A methionine lies amid a strip of leucines and alanines on the helices of SmtB, a bacterial transcriptional repressor, and this largely nonpolar surface is where our 74-residue minibinder sits. All structures and binding changes here come from a model's predictions for each variant, and none is measured.

The target: MNINIDVESSSLAMAALASPVRLQILLWLLDPRAHFPRQRDGDLVDDGVCVGFITEKVGLSQPTVSSHMKKMSEAGLVTGKRIGNWMFYKPDRTRLEDLGLKLTCASQTDPEASNAGQLATETVS

The starting binder: NAAASRISWEQAETMARTMAEQREAFLGHEELRGFYENAKAILRAAMRADPELKAYLREKFKGYPEFRREVLDQ

Here is the predicted structure of the unmutated complex.
Amino acid sequence: MNINIDVESSSLAMAALASPVRLQILLWLLDPRAHFPRQRDGDLVDDGVCVGFITEKVGLSQPTVSSHMKKMSEAGLVTGKRIGNWMFYKPDRTRLEDLGLKLTCASQTDPEASNAGQLATETVS
Amino acid sequence: NAAASRISWEQAETMARTMAEQREAFLGHEELRGFYENAKAILRAAMRADPELKAYLREKFKGYPEFRREVLDQ
């Protein structure tokens, strides 16, 4: 049943994004051409961003960044791929889309009522 | 489905904290906005099934009055 998977997956993914560092990394990976230089090996979108570039941009140690990437991978937010001696990471866009659409797909087409935040209380739904 | 009512209080609190503290970042990106709305639906379903959880979360997150009104008060 998709509902059981969605609850556990959503909870795990939200826990992984409790870290502002991990959320920032994910936001960069969602638009990698805007944030990272062209790579000699691996396409930024199709293959993902080399952990070395992520490490340089975050400004933390590589073991720390690798630990963050492992947590996001275990939560299903990113996938890792080895090309040669290097790890590359990209968002799991299909997974993120699935997590976002399972409970609200039909009702999400009510943009006037749903998009104003506290201006109309149902918009937060 | 009984699976929606099985979220633990720790899981619910963790989801709520992430949502409250990181709200602007989630809502500023379309692929994360849907995820935020789904998490809100999960929390609201859990609180409907467990009024004590709702009371707990409302007290725990009283420092986030907009989040509390938007998500926890339903």

The binder's first helix lies across the target's Met14, Leu17, Ala18 and Leu23, while its second reaches the target's Val7, Leu99 and Leu103. Each step changes the best design so far and is judged against it.

Is binding lost with Gln11→Ile/Gly34→Ala/Glu37→Met/Lys40→Pro?

Result: Yes, predicted binding declines sharply, and the starting design stays. The model cannot place this variant reliably. Isoleucine cannot keep the hydrogen bond from Gln11 to the target's Glu8, and proline may disrupt the binder's second helix, but neither is tested alone.

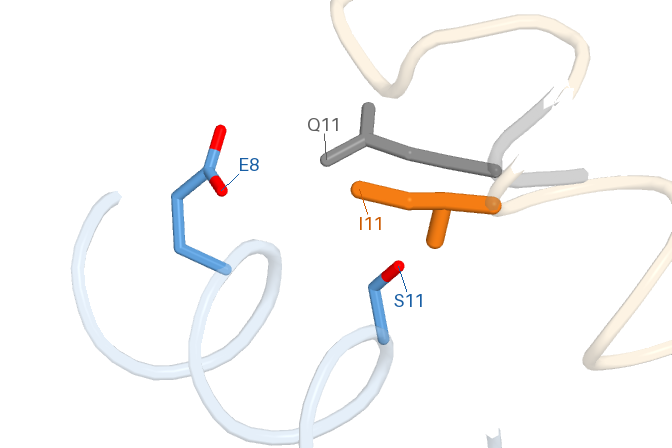
Gln11→Ile, overlaid on the earlier pose near target Glu8 and Ser11, with the old side chain gray, the new one orange and target residues blue. Throughout, dashed lines are the polar contacts of just the one model drawn; some don't hold up in repeat predictions, and the text doesn't count them.

Does Gly34→His/Tyr36→Arg/Ala39→Gln/Glu70→Asp strengthen or weaken the complex?

Result: It weakens the predicted complex greatly, again leaving no trustworthy placement. In the second helix, Gly34 only grazes the target's Gly100, and Tyr36 and Ala39 its Met14. Larger polar groups at 34 and 39 may fit poorly there.

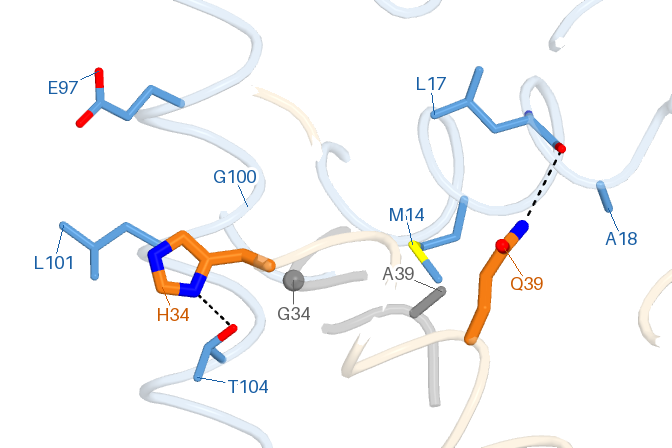
Gly34→His and Ala39→Gln with target Met14, Gly100 and Leu101.

Does the Ala4→Ser/Ala25→Tyr/Leu32→Ala/Arg44→Lys variant hold on as well as before?

Result: No, it is expected to hold far less well. Tyr25 gains a hydrogen bond to the target's Gln24, but shortening Leu32 gives up packing on the target's Leu27. The binder shifts, and Thr18 and Gln22 lose their contacts with target Leu17.

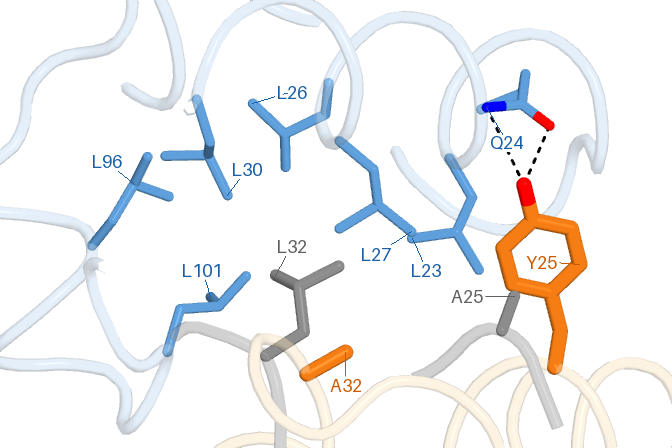
Ala25→Tyr and Leu32→Ala with target Leu23, Gln24 and Leu27.

Should we worry that Asn1→Ala/Arg23→Asn/Ala25→Ile/Ala39→Leu might wreck binding?

Result: Yes, binding is predicted to worsen greatly. Ile25 adds packing on target Pro20, and Leu39 on target Met14. Yet the binder moves and Thr18 loses its hydrogen bond to that methionine's backbone, so the added bulk may be displacing the first helix.

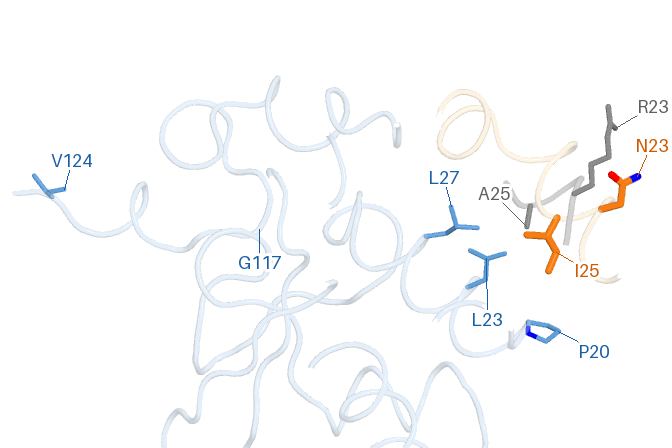
Ala25→Ile and Arg23→Asn with target Pro20, Leu23 and Leu27.

A quick check on Gln22→Phe/Phe26→Met/Asn38→Gly/Lys40→Glu: gain, loss, or wash?

Result: A predicted loss. Phe22 packs more widely as the binder shifts, but its ring cannot replace the glutamine's hydrogen bonds to the target backbone at Leu17 and Ala18. Met26 keeps only target Leu23, letting go of Met14 and Leu17, and Gly38 gives up the asparagine's hydrogen bonds.

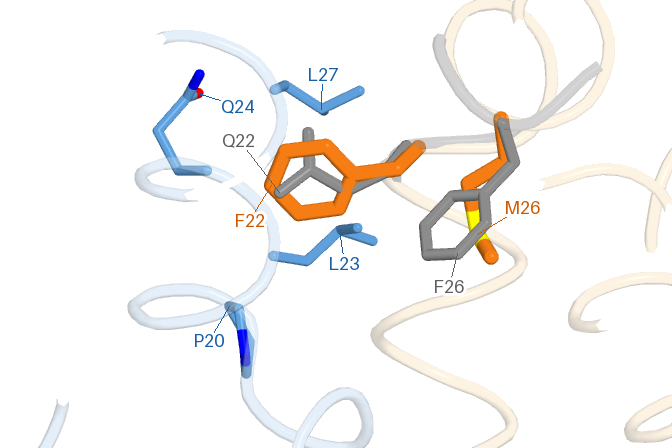
Gln22→Phe and Phe26→Met near target Pro20, Leu23 and Gln24, with the old binder overlaid on the new pose.

What should Asn1→Gln/Ile42→Phe do to target engagement?

Result: Probably stronger engagement, and this becomes the best design so far. In the second helix, Ile42 touches only the target's Val7, whereas the broad ring of Phe42 covers its Ile5, Asp6, Val7 and Ser10. Elsewhere, Glu30 gains a salt bridge to target Lys102. Gln1 makes no lasting contact, so the ring is the likelier cause, though the changes are not separated.

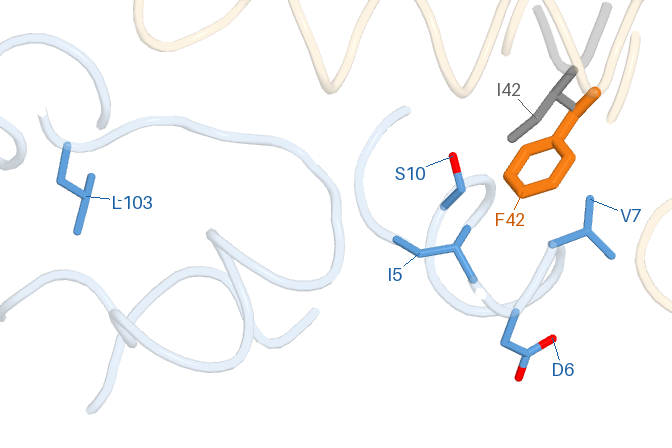
Ile42→Phe with target Ile5, Asp6, Val7 and Ser10.

Is binding lost with Glu31→Ala/Phe35→Leu?

Result: Yes, predicted binding declines, and we keep the previous design. Both sit in the second helix. Leu35 retains target Ala13 and Met14 but loses the ring's reach to Leu17, Leu99 and Leu101. Ala31 no longer meets target Lys102, and the salt bridge from Glu30 goes too.

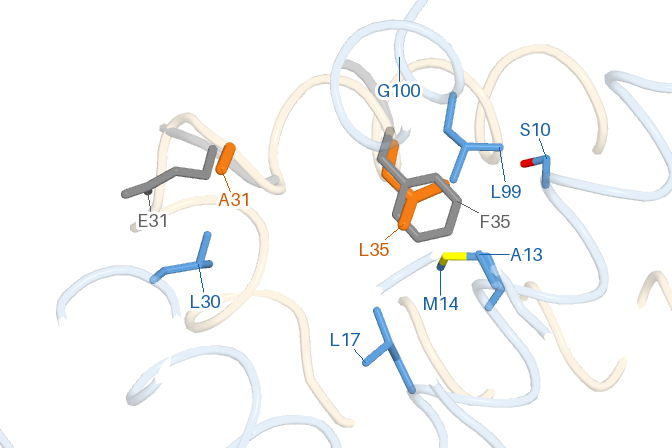
Phe35→Leu and Glu31→Ala near target Ala13, Met14 and Leu30, with the old binder overlaid on the new pose.

Does Ala3→Gly/Ala4→Gly/Phe35→Tyr/Asn38→Leu strengthen or weaken the complex?

Result: It weakens the modelled complex severely, and no dependable pose emerges. Tyr35 would bring a hydroxyl among the target's nonpolar side chains, while Leu38 cannot make the asparagine's hydrogen bond to the backbone of target Leu99. Either could contribute.

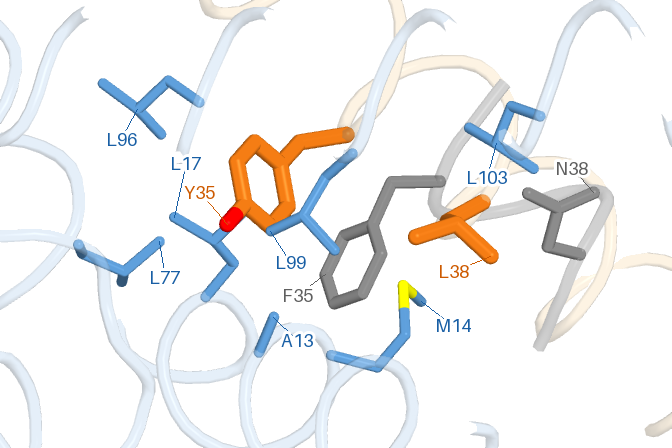
Phe35→Tyr and Asn38→Leu with target Met14, Leu99 and Leu103.

Does the Ile7→Leu/Phe26→Met/Asn38→Phe/Ala39→Leu variant hold on as well as before?

Result: No, its predicted hold is much poorer, and it docks differently. Phe38 reaches target Met14, Leu103 and Ala106, but positions 7, 26 and 39 lose their packing on target Val7 or Met14. A ring at 38 may be too large for the earlier arrangement.

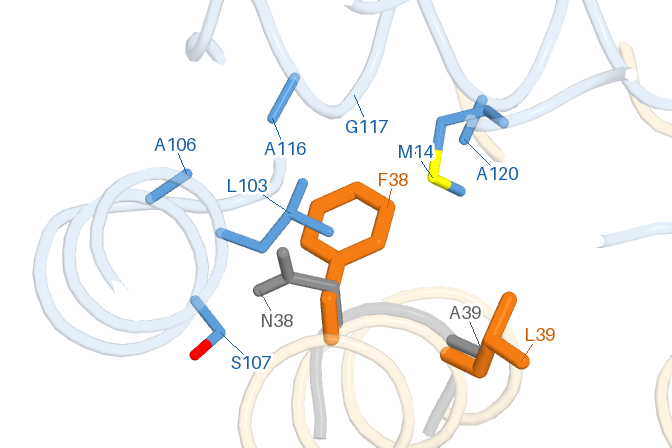
Asn38→Phe and Ala39→Leu near target Met14, Leu103 and Ala106, with the old binder overlaid on the new pose.

Is there reason to fear Gln22→Leu/Phe26→Tyr/His29→Phe/Glu30→Lys?

Result: Yes, binding is predicted to worsen drastically, with no settled placement. Leu22 cannot hydrogen-bond to the backbone of target Leu17, and Lys30 puts a positive charge where glutamate pairs with target Lys102. Both are plausible causes.

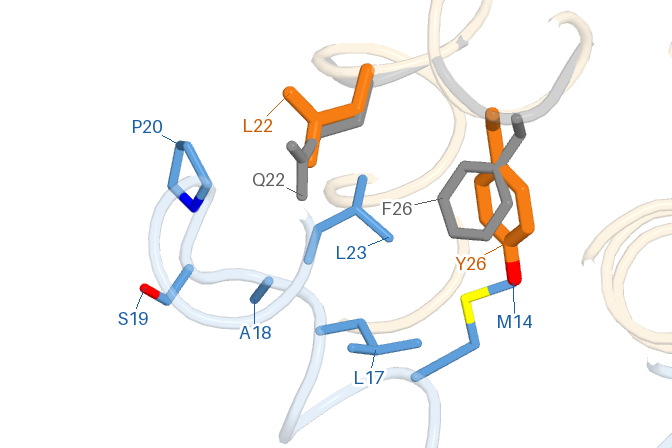
Gln22→Leu and Phe26→Tyr, overlaid on the earlier pose near target Met14, Leu17 and Leu23.

Now Ala2→Thr/Thr14→Ile/Glu31→Ala/Asn38→Gly: gain, loss, or wash?

Result: A predicted gain, and all four changes carry forward. Ile14 offers target Ala15 a more hydrophobic partner than threonine. Ala31 and Gly38 give up hydrogen bonds and merely brush the target, while the binder shifts and Ala25 and Phe26 regain target Leu23. Smaller side chains may let the helices settle, but Ala31 and Gly38 each appear in an earlier loss, so context seems to matter.

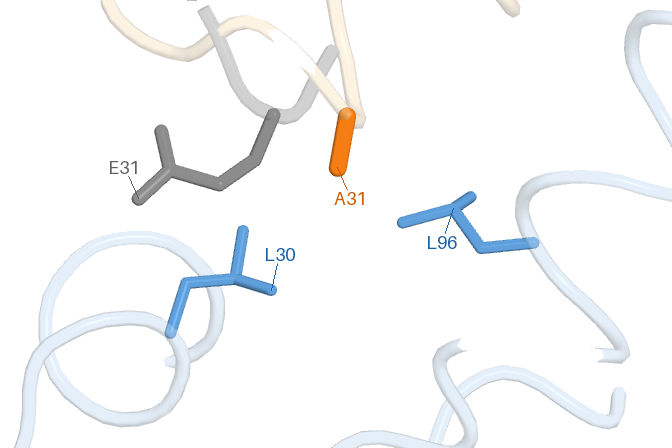
Glu31→Ala near target Leu30 and Leu96, with the old binder overlaid on the new pose.

What do you predict for engagement with Phe35→Pro/Phe42→His?

Result: Probably weaker engagement. Phe35 now spans target Met14, Leu17, Leu96, Leu99 and Leu103, among others. Proline keeps only Leu96 and Leu99 and may also bend the second helix. The smaller, more polar His42 loses target Ala106, and the binder shifts.

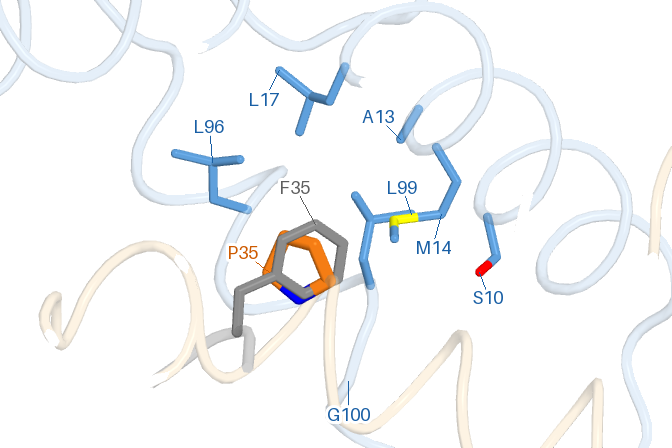
Phe35→Pro with target Met14, Leu17, Leu96 and Leu99.

Is binding lost with Met15→Phe/Gln22→His/His29→Thr/Phe35→Leu?

Result: No, predicted binding is gained, making this the best design so far. In the first helix, Phe15 lays a ring on the methionine's former partners, target Ser11, Met14 and Leu103, and His22 preserves both hydrogen bonds to the target backbone. In the loop, Thr29 trades target Leu30 for Leu27. Leu35 narrows to target Met14 and Leu99, while Ala39 gains Met14.

Leu35 also belongs to an earlier loss. Perhaps it suits a binder with a ring at 15, but no change here is isolated.

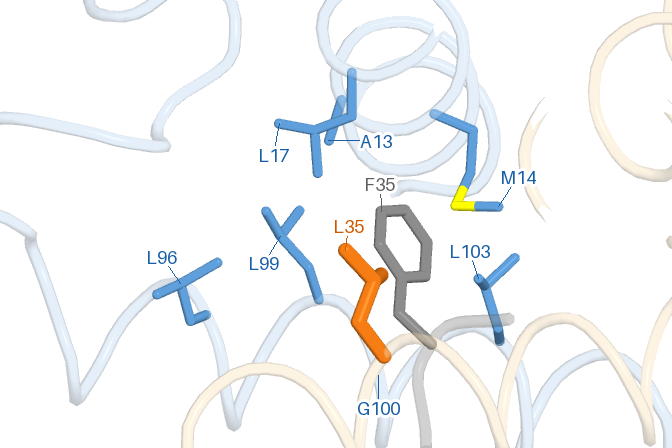
Phe35→Leu with target Met14, Leu99 and Leu103.

Does Gln1→Ala/Ile14→Phe/Arg48→Gln/Pro51→Ser strengthen or weaken the complex?

Result: It weakens the predicted complex greatly. Ile14 packs on target Ala15, whereas Phe14 only skims it, and His22 loses its hydrogen bond to target Ala18. The other changed positions have little or no contact, so the contacts only partly explain so large a fall.

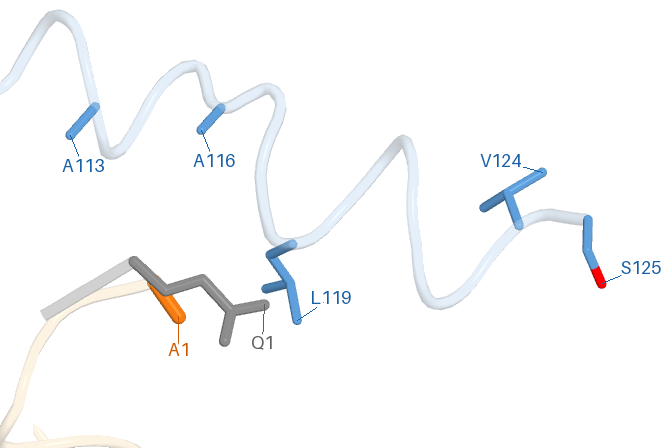
Gln1→Ala with target Ala113, Ala116 and Leu119.

Does the Ala4→Asp/Thr18→Ser/Glu21→Ala/Ala41→Glu variant hold on as well as before?

Result: No, it is expected to hold far less well. Ser18 keeps the hydrogen bond to the backbone of target Met14 and adds one to Ala18, but without threonine's methyl group it loses target Leu17. Asp4 and Glu41 add charge without finding partners. The size of the drop is not evident from these contacts.

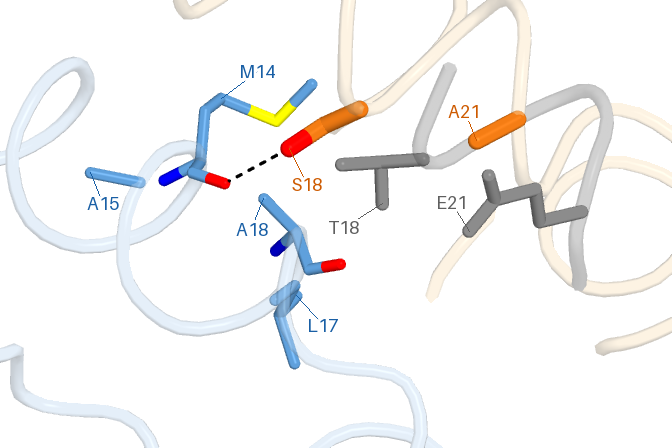
Thr18→Ser and Glu21→Ala with target Met14, Leu17 and Ala18.

Should Ala25→Glu/Phe26→Met worry us?

Result: Yes, binding is predicted to worsen. Late in the first helix, Phe26 packs on target Leu17, which the flexible methionine only grazes. Glu25 gains packing on target Leu27 but brings a charge to a nonpolar patch, which may offset it.

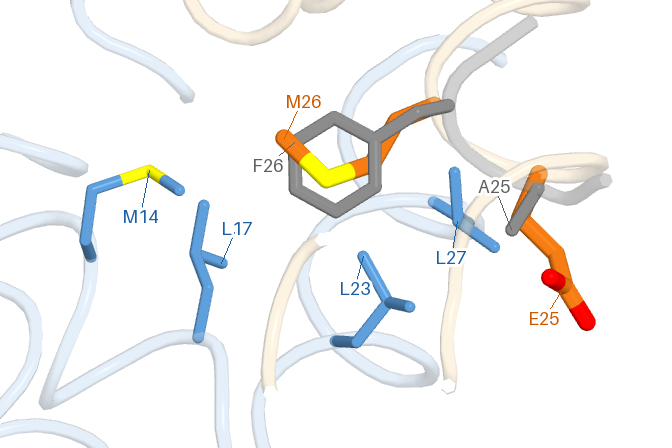
Ala25→Glu and Phe26→Met with target Met14, Leu17, Leu23 and Leu27.

And Phe15→Trp/Leu32→Met/Phe42→Trp/Ala45→Asn: gain, loss, or wash?

Result: A large predicted loss. Met32 reaches more target leucines, but Trp15 loses target Ser11 and Leu103, and Trp42 loses target Val7, Ala106 and Ser107. The binder shifts and Thr18 comes off target Met14, suggesting that one or both tryptophans are oversized.

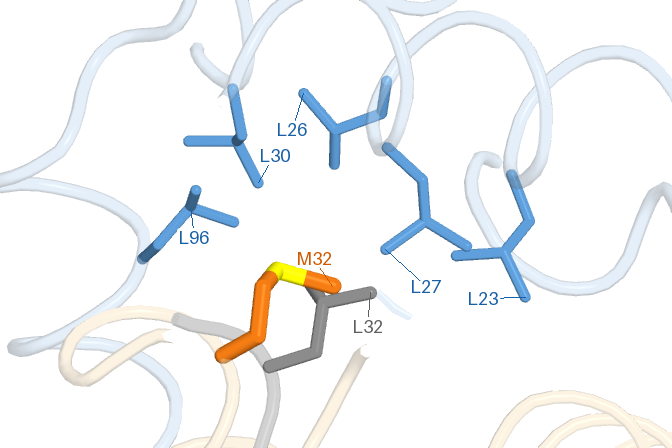
Leu32→Met with target Leu26, Leu27, Leu30 and Leu96.

What would Gln1→Asn/Phe15→Met/Glu37→Arg/Gly38→Gln mean for engagement?

Result: Probably much weaker engagement, with no reliable pose to inspect. Met15 removes the ring from target Met14 and Leu103. Gln38 adds a long side chain where glycine lies beside target Gly100, Leu103 and Thr104, and may crowd them.

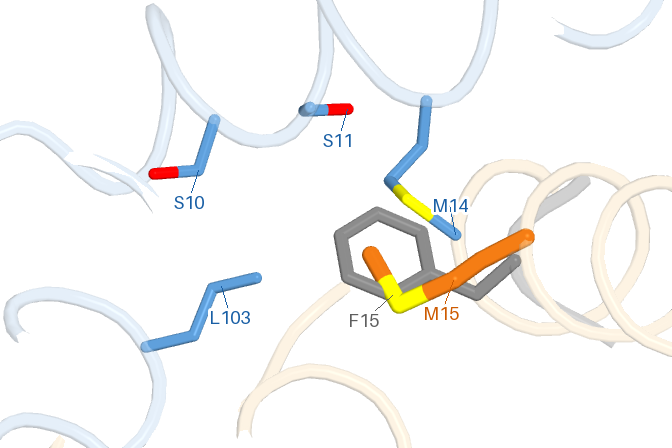
Phe15→Met, overlaid on the earlier pose near target Ser11, Met14 and Leu103.

Is binding lost with Ala3→Phe/His22→Asp/Phe26→Trp/Leu35→Phe?

Result: Yes, predicted binding declines sharply. Trp26 and Phe35 both touch more of the target, but aspartate at 22, normally unable to donate a hydrogen bond, loses both links to the target backbone. Thr18 loses its bond to target Met14 as well, and the extra packing apparently does not compensate.

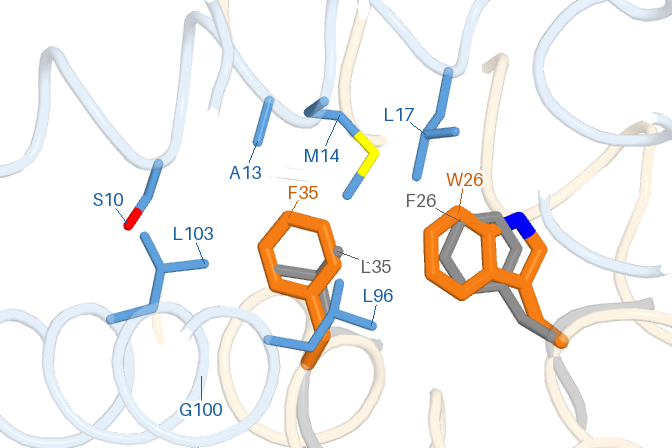
Leu35→Phe and Phe26→Trp with target Ala13, Met14, Leu17 and Leu103.

The best design overall is the one made by Met15→Phe/Gln22→His/His29→Thr/Phe35→Leu, which also inherits Asn1→Gln/Ile42→Phe and Ala2→Thr/Thr14→Ile/Glu31→Ala/Asn38→Gly. Its interface is modelled with confidence, and it is predicted to bind far better than the start.

Its sequence: QTAASRISWEQAEIFARTMAEHREAFLGTEALRGLYEGAKAFLRAAMRADPELKAYLREKFKGYPEFRREVLDQ

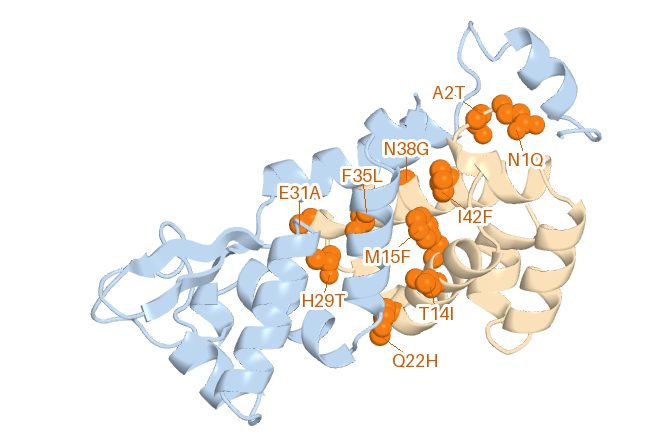
The whole final complex, with the target pale blue, the binder pale orange and side chains that differ from the start as orange spheres.

So what does SmtB want from a binder? The predictions favor a nonpolar enclosure for its Met14, built from the binder's Phe15, Thr18, Met19, Leu35 and a small Ala39. They also favor hydrogen-bond donors facing the target backbone: Thr18 toward Met14, and histidine or glutamine at 22 toward Leu17 and Ala18.

Around that core, the favored binder has Ile14 on target Ala15, Phe26 on target Leu17, Leu32 on target Leu96, and Phe42 across target Val7, Leu103, Ala106 and Ser107. Position 35 takes leucine or phenylalanine depending on its neighbors, while 31 and 38 are small in the best design.

The predictions disfavor variants with proline in the second helix, tryptophan in place of the interface phenylalanines, bulk at 25, 38 or 39, or a side chain at 22 that cannot donate a hydrogen bond. Because changes always come in groups, these preferences are inferences, but new contacts repeatedly fail to help when the first helix loses its hydrogen bonds to the target backbone.